The target is a peptidase family U32 C-terminal domain-containing protein from Bacillales.

Target sequence: MFGIHGKKTTFDFAGLVLHYDEKKQIVTLQQRNFFKQGDEVEFFGPEIENFTCKIETIWDEKGNELDAARHPLQIVKFKLDQKVYPSNMMRKGK

Starting antibody Fv, numbered sequentially along each chain: VH: QVQLVQSGAEVRKPGASVKVSCKASGDGFSTNFYSWVRQAPGQGLEWMGGILPIRDDKNYAQAFQGRVTITANESTSTAYMELSSLRSEDTAIYYCARYDILTSAFAYWGAGTLVTVSS VL: DIQMTQSPSTLSASIGDRVTITCRASEGIDDYFAWYQQKPGKAPKLLIYKATSLQSGAPSRFSGSGSGTDFTLTISSLQPDDFATYYCQQLYAWPFTFGGGTKLEIK

The two are predicted to dock like this:
């Protein structure tokens, strides 16, 4: 929940970070709720300061491009230029 | 090595509630998805719901919405399923299962807990 | 909810036979699909994942095929140890529904 300071009052827990490839700057994420190309999301959790970014191209684990992460627990990858760690989390406003 | 150890058999009367536990061994309890699946005598498997403990993030099958409560205790690495307003047709074996990221399927299962509902 | 329809519900076959069990999803589920084997008194055991991949430790006589809506489990040469009930499951969308099961009886 953003609380009284933001426009959005609730969040979807959208993904769980599984891995981050520092050289390629690609995060591997397990989907927990729907998100799509263009969504604004926030990463949070241990060892990072919260930050927001916009989702660009999403790939499945076979390298196919996806317009959205639709399927429960689906493993997806996308470019992320800030380092995250396994067990970090991603959320988005409803 | 993942092991899921379930609580023992339960007997209940109609209208009561039952709570079954599933203790997971090893690391990673909070970041793995645990489901509950039941099987009435001589019948098939029925997915009831599941939980990702790290955010208490739950999903329930519509048939059980309002009667099932799935919870987790991260400090004891234990998932729970509570079924209320029991009926005789709730007599079943209740399994816990853990989703496996590598196979994208439920690769780890508890031995099951028999719940008997009789008048 | 996505319905998973298995057939046949019961199948009798002889040792050495090639056995085919089918499962149909009520809508396209790509390869978000698994087969489980369950022996009497035991928990289900993952047999095939992602529709076609054999689980570690499962005998090579088992194979899975299909994608989309129609899925098949094949046992190339039936063995006595294959007496069990087989379940399909979709993992495409909540709730993760199972098929009704196929009980395989050995003659």
């Amino acid at each position: 929940m953003f609380g009284i300071h933001g426009k959005k009052t609730t969040f979807d827990f959208a993904g769980l970070v599984l891995h981050y490839d520092e050289k390629k700057q690609i995060v591997t994420l397990q989907q927990r709720n729907f998100f799509k190309q263009g969504d604004e999301v926030e990463f949070f959790g241990p060892e990072i300061e919260n930050f927001t970014c916009k989702i660009e191209t999403i790939w499945d684990e076979k390298g196919n491009e996806l317009d959205a992460a639709r399927h429960p627990l689906q493993i997806v990858k996308f470019k992320l230029d800030q380092k995250v760690y396994p067990s970090n989390m991603m959320r988005k406003g409803k | 090595q993942v092991q899921l150890v379930q609580s023992g058999a339960e007997v209940r009367k109609p209208g009561a509630s039952v709570k079954v536990s599933c203790k997971a061994s090893g690391d990673g309890f909070s970041t793995n998805f645990y489901s509950w699946v039941r099987q009435a005598p001589g019948q098939g498997l029925e997915w009831m719901g599941g939980i990702l403990p790290i955010r208490d993030d739950k999903n329930y099958a519509q048939a059980f919405q309002g009667r099932v409560t799935i919870t987790a205790n991260e400090s004891t690495s234990t998932a729970y399923m509570e079924l209320s307003s029991l009926r005789s047709e709730d007599t079943a074996i209740y399994y816990c299962a853990r989703y496996d990221i590598l196979t994208s399927a439920f690769a780890y299962w508890g031995a099951g807990t028999l719940v008997t509902v009789s008048s | 909810d996505i319905q998973m329809t298995q057939s046949p519900s019961t199948l009798s076959a002889s040792i050495g036979d090639r056995v085919t069990i089918t499962c149909r999803a009520s809508e396209g589920i790509d390869d978000y699909f698994a087969w489980y084997q369950q022996k009497p008194g035991k928990a289900p055991k993952l047999l095939i994942y992602k529709a076609t991949s054999l689980q570690s430790g499962a005998p090579s006589r088992f194979s899975g095929s299909g994608s989309g809506t129609d899925f098949t489990l094949t046992i190339s040469s039936l063995q006595p140890d294959d007496f069990a009930t087989y379940y399909c499951q979709q993992l495409y969308a909540w709730p993760f529904t199972f098929g009704g099961g196929t009980k395989l009886e050995i003659k």

All structures and binding outcomes described here are predicted by computation, and none has been measured.

The first mutant, heavy I101H, ranks level with the starting design, which remains the reference. In CDR-H3, the isoleucine lies against L18, Q30 and I75 on the target's strands. Histidine keeps L18 and I75 but loses Q30. Its flat, more polar ring appears to be an adequate replacement on this largely nonpolar patch.

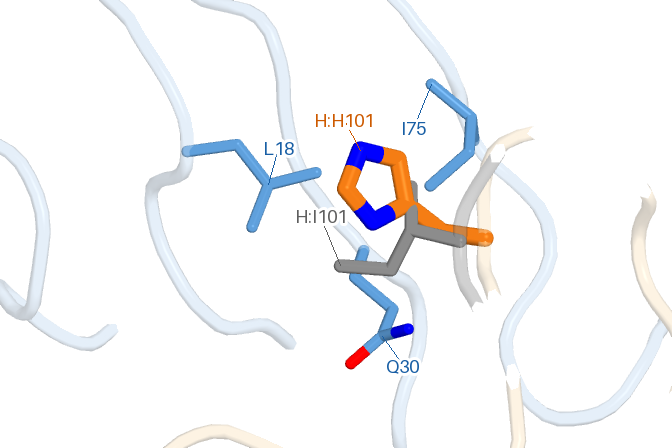
Heavy I101H beside target L18, Q30 and I75, with the old side chain in gray, the new one in orange and target residues in blue. Throughout, dashed lines are the polar contacts of just the one model drawn; the text follows the consensus of the predictions, so the two can differ.

Light A93L scores below the reference and is dropped. This CDR-L3 alanine only grazes target P72, and the longer leucine brushes R70, H71 and P72 without settling against any of them. Light Y32 also gains packing against target Q74. These contacts do not explain the decline, although extra nonpolar bulk with little surface to cover may be unhelpful.

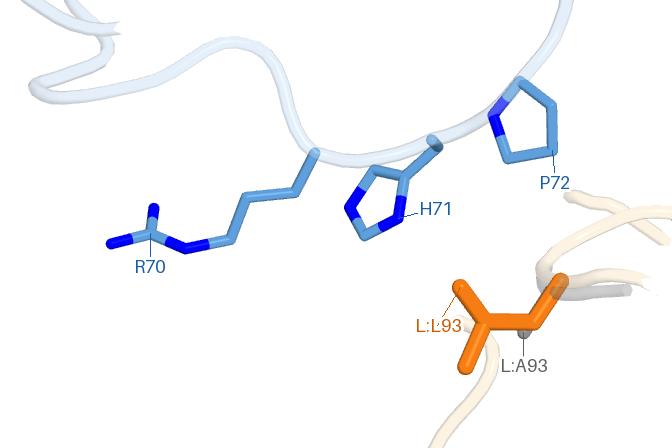
Light A93L, shown with target R70, H71 and P72.

The pair heavy I54M and heavy S104H ranks far lower and is discarded. In the reference, I54 of CDR-H2 rests against target F13 and M89, while S104 of CDR-H3 makes only glancing contact with target E61. The mutant cannot be placed reliably on the target, so its contacts are unknown. A flexible methionine might fit less snugly than a branched isoleucine, or histidine might crowd the serine's site, but the two effects cannot be separated.

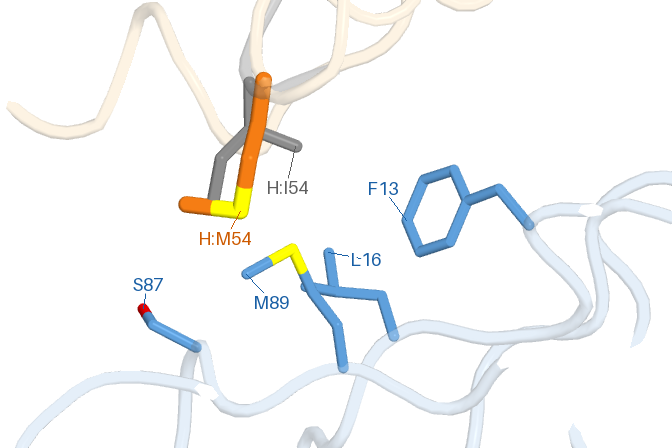
Heavy I54M, shown with target F13, L16, S87 and M89.

Light Y32F ranks higher and becomes the reference. The CDR-L1 tyrosine lies against target H71 and forms a hydrogen bond with target Q74. Phenylalanine lacks the hydroxyl needed for that bond, and its ring lies against both residues. The ring therefore seems to be the useful part of the side chain, with the hydrogen bond dispensable.

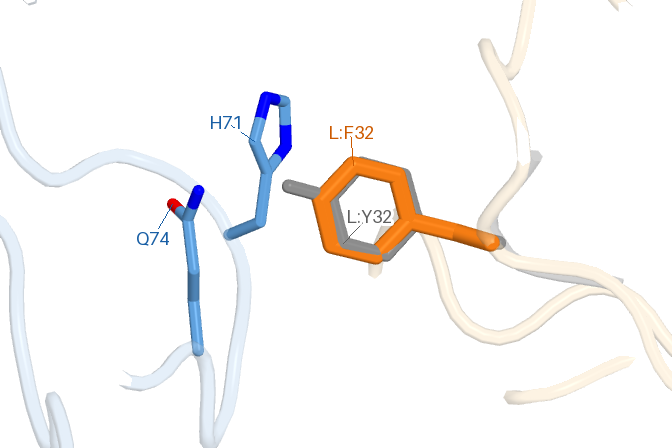
Light Y32F, shown with target H71 and Q74.

With light L91R, the ranking is essentially unchanged, and leucine is retained. Both side chains at this CDR-L3 position merely skim target P72. Arginine adds length and a positive charge but finds no partner on the target, which is consistent with the neutral result.

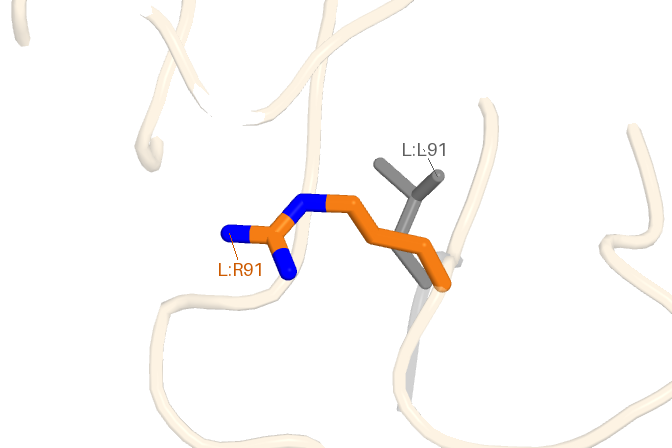
Light L91R, with no target residue near enough to be drawn.

Combining heavy R55Q with heavy Y99V gives a mutant that scores far below the reference and is rejected. R55 of CDR-H2 lies along target F13, F44 and M89, despite the nearby positive charge of target R91. Glutamine leaves F44 and M89, contacts D12 and F13, and forms hydrogen bonds with N33 and the F13 backbone. In CDR-H3, the much smaller valine still reaches target L73, as tyrosine does.

The antibody also moves on the target. Heavy T31 picks up target F13, M89 and a backbone hydrogen bond to R32, while heavy L52 and D57 lose target F13 and heavy I54 loses target M89. The new polar contacts apparently fail to make up for the disrupted nonpolar packing, though either substitution could be responsible.

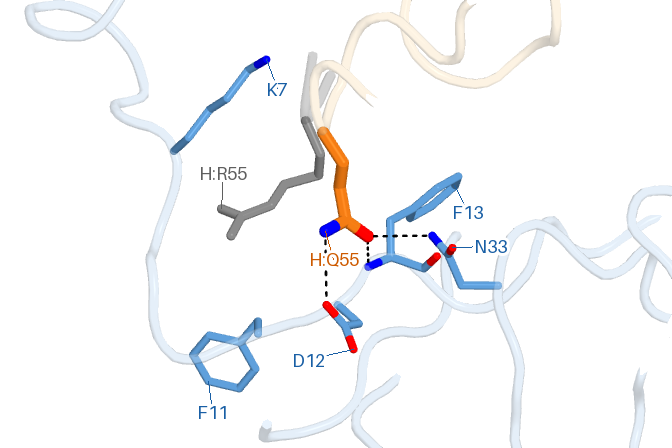
Heavy R55Q with target K7, F11, D12, F13 and N33, the old binder being superimposed on the new pose.

Heavy D57G together with light D31S ranks far lower, and neither is kept. In the reference, heavy D57 of CDR-H2 contacts target F13, and light D31 of CDR-L1 forms a salt bridge with target K62. No dependable binding arrangement emerges for the mutant. Glycine removes a side chain and may loosen its loop, while serine cannot supply the charge for a salt bridge. Either change, or both, could account for the drop.

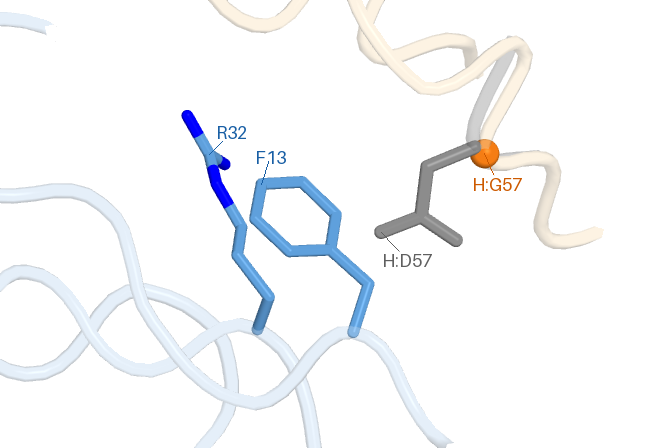
Heavy D57G, overlaid on the earlier design's pose, with target F13 and R32.

The mutant carrying heavy D57W and light W94I falls far below the reference and is set aside. It puts a bulky ring in place of the aspartate beside target F13 and shrinks the CDR-L3 tryptophan that covers target P72 and L73. Its position on the target is too uncertain for contacts to be assigned. Both heavy D57 replacements accompany a large decline, which suggests that the aspartate matters, but each comes with another potentially damaging substitution.

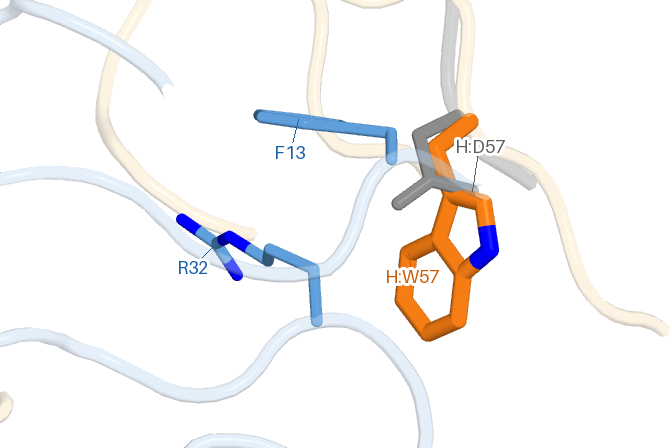
Heavy D57W, overlaid on the earlier design's pose, with target F13 and R32.

Heavy D56N scores on a par with the reference and is not adopted. Neither aspartate nor asparagine at this CDR-H2 position engages the target consistently. Although it lies between two interface residues, its negative charge seems to contribute little to predicted binding.

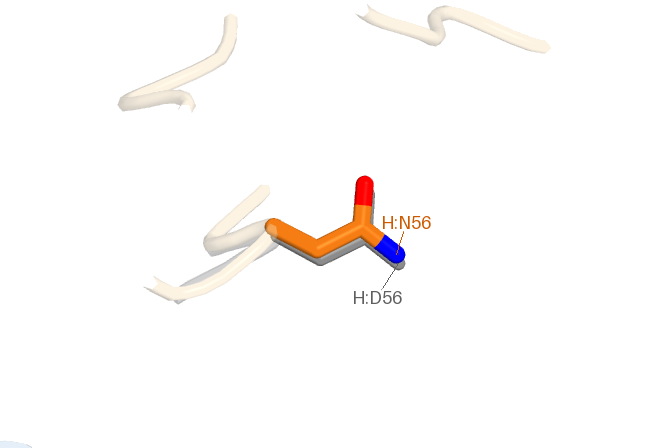
Heavy D56N, with no target residue within drawing range.

Heavy Y99W scores above the reference and replaces it, joining light Y32F. Tyrosine and tryptophan both rest against target L73, so the CDR-H3 residue gains no new partner. The broader indole ring plausibly covers the leucine more completely, which would bury more nonpolar surface at an existing contact.

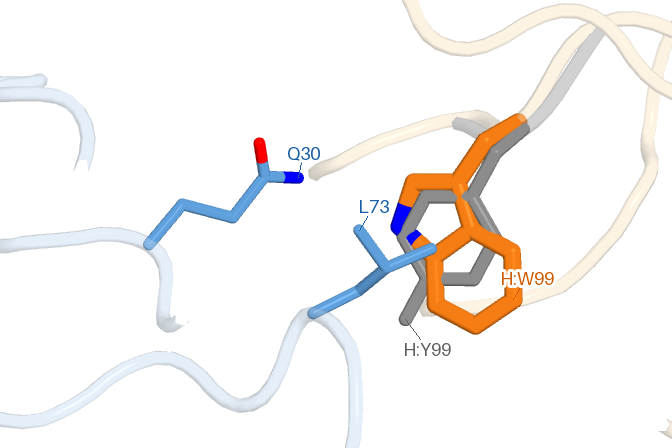
Heavy Y99W, shown with target Q30 and L73.

On this background, heavy I101H ranks alongside the reference, and isoleucine stays. The isoleucine's packing is now limited to target L18, and histidine preserves it. As in the starting design, this part of the target appears to accept either a branched aliphatic side chain or a small polar ring.

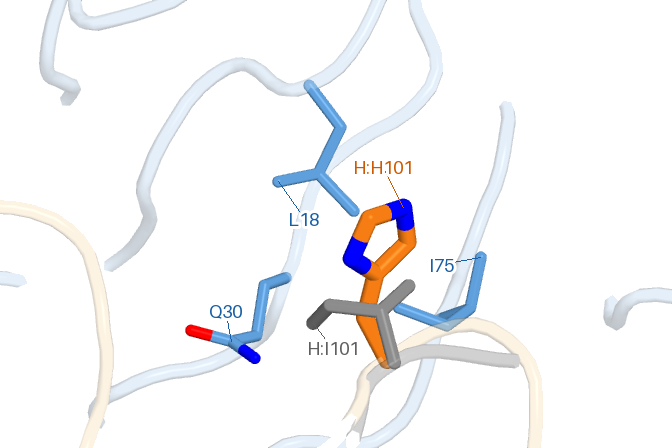
Heavy I101H, shown with target L18, Q30 and I75.

Heavy L52W ranks lower and is not carried forward. The CDR-H2 leucine fits against target F13, L16 and R32. Tryptophan keeps these and extends to Q30 and L73, and heavy D57 gains packing against target R32. However, light W94 loses its contact with target L73. The larger ring may intrude on space that the light chain already uses well, so a wider reach need not mean a better fit.

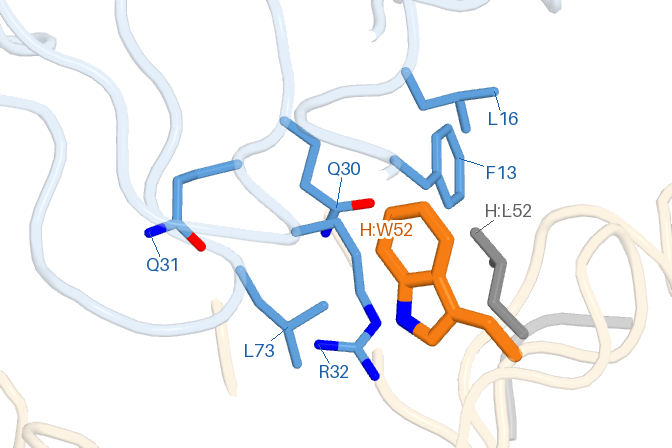
Heavy L52W, shown with target F13, L16, Q30, Q31, R32 and L73.

Introduced together, heavy I101H and light L91R rank higher, and both enter the reference. Histidine lies against target L18 just as isoleucine does, and arginine, like leucine, only grazes target P72. The contacts thus offer no explanation for the gain. Each substitution is neutral alone, although light L91R was tested singly only before heavy Y99W was present. The benefit may depend on the pair or on that tryptophan background, and cannot be assigned to one residue.

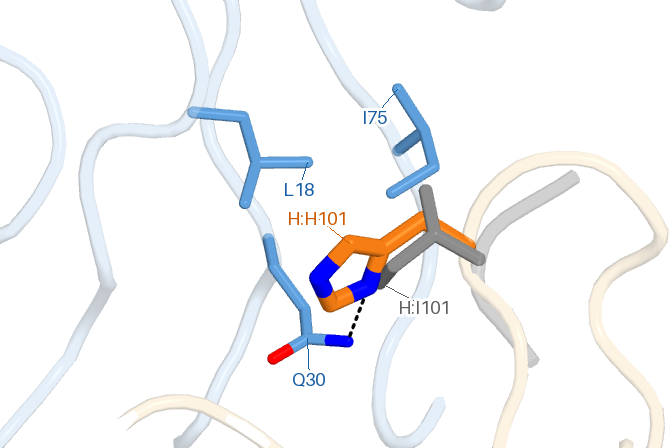
The heavy I101H substitution of the double mutant, with target L18, Q30 and I75.

Light F32I scores far below the reference, so phenylalanine is kept. Isoleucine maintains contact with target H71 but no longer reaches Q74. Both side chains are hydrophobic, which suggests that shape is what counts here: a flat ring can span the histidine and glutamine, whereas a shorter, branched side chain cannot.

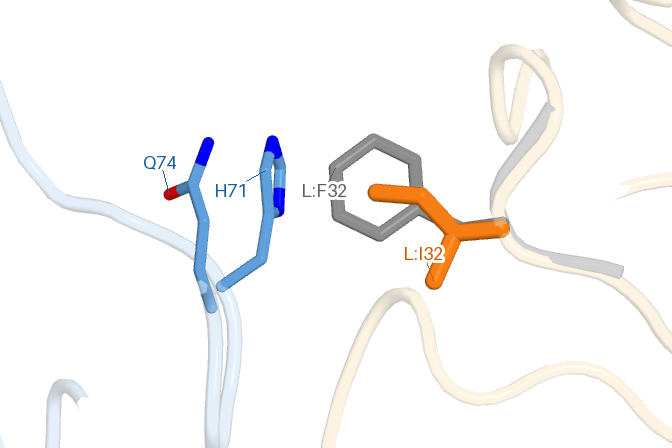
Light F32I, shown with target H71 and Q74.

The reversion light F32Y makes no appreciable difference to the ranking, and the reference stands. Tyrosine lies against target H71 and restores the hydrogen bond to Q74 in place of phenylalanine's packing. The earlier advantage of phenylalanine is therefore not reproduced on this background. Across the variants at this position, the consistent preference is for an aromatic ring, and the hydroxyl brings no evident benefit.

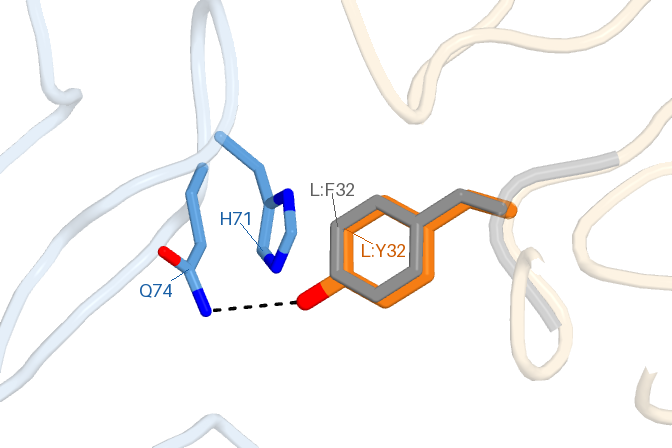
Light F32Y, shown with target H71 and Q74.

Heavy W99F combined with light R91L ranks lower and is rejected. Phenylalanine still meets target L73, and the restored leucine skims target P72 as arginine does. Less coverage of L73 by the smaller ring would agree with the earlier gain from tryptophan. However, the mutant also undoes half of the favorable histidine and arginine pair, so the cause remains ambiguous.

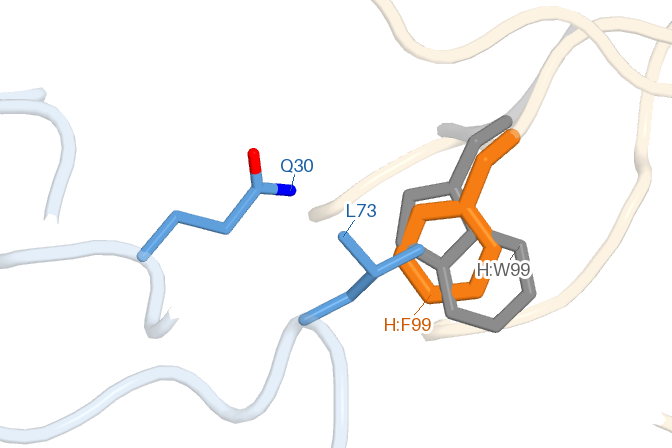
Heavy W99F, shown with target Q30 and L73.

Heavy L52W, applied to the current reference, scores below it and is discarded. Tryptophan retains target F13 and R32 and adds Q30 and L73, but gives up the leucine's contact with L16. Light W94 again loses target L73, and heavy N59 loses its hydrogen bond to target R32. A decline on both backgrounds supports the inference that tryptophan is too large here and displaces its neighbors' interactions.

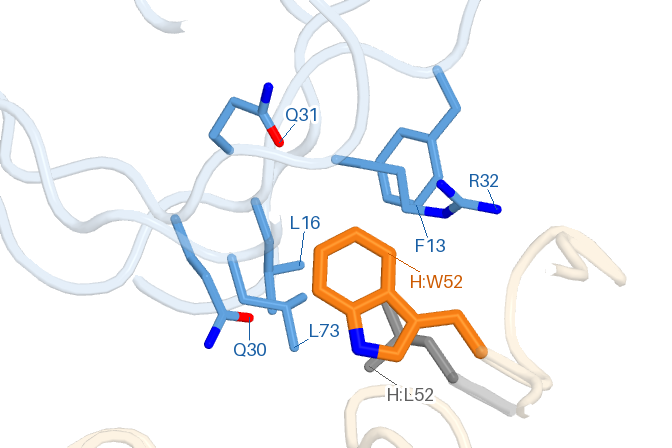
Heavy L52W among target F13, L16, Q30, Q31, R32 and L73.

The best design overall carries heavy Y99W and I101H with light Y32F and L91R. It ranks far higher than the starting design, and its interface is predicted with confidence.

Final sequence: VH: QVQLVQSGAEVRKPGASVKVSCKASGDGFSTNFYSWVRQAPGQGLEWMGGILPIRDDKNYAQAFQGRVTITANESTSTAYMELSSLRSEDTAIYYCARWDHLTSAFAYWGAGTLVTVSS VL: DIQMTQSPSTLSASIGDRVTITCRASEGIDDFFAWYQQKPGKAPKLLIYKATSLQSGAPSRFSGSGSGTDFTLTISSLQPDDFATYYCQQRYAWPFTFGGGTKLEIK

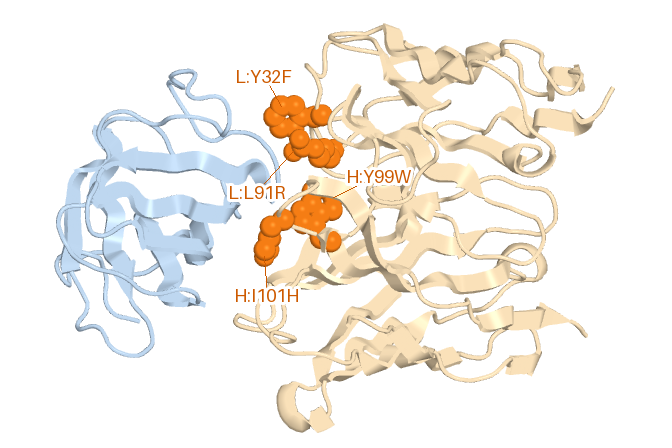
The whole final complex, with the target in pale blue, the binder in pale orange and side chains that differ from the start as orange spheres.

For this target, the predictions favor aromatic side chains around the stretch from H71 to Q74. Target L73 is covered by heavy F33 and W99 and by light W94 and F96, the last two also covering target P72. Tryptophan is preferred to tyrosine at heavy 99. Light 32 calls for phenylalanine or tyrosine against target H71 and Q74, while light Y92 contacts H71 and holds it through a backbone hydrogen bond. Histidine at heavy 101, against target L18, is favored when accompanied by arginine at light 91.

The target's nonpolar patch of F13, L16, F44 and M89 is met by heavy T31, L52, I54 and the long side chain of R55, with leucine preferred to tryptophan at heavy 52. The modelled polar contacts pair heavy D57 and N59 with target R32, light D31 with target K62, and light K50 with target E61. These appear worth preserving, although none is tested in isolation.

The predictions argue against added bulk at heavy 52 or light 93 and against replacing the ring at light 32 with isoleucine. They also call for caution at heavy 54, 55 and 57, where every substitution belongs to a double mutant that ranks far lower. Overall, they favor fuller coverage of existing nonpolar contacts over extra contacts that disturb neighboring residues.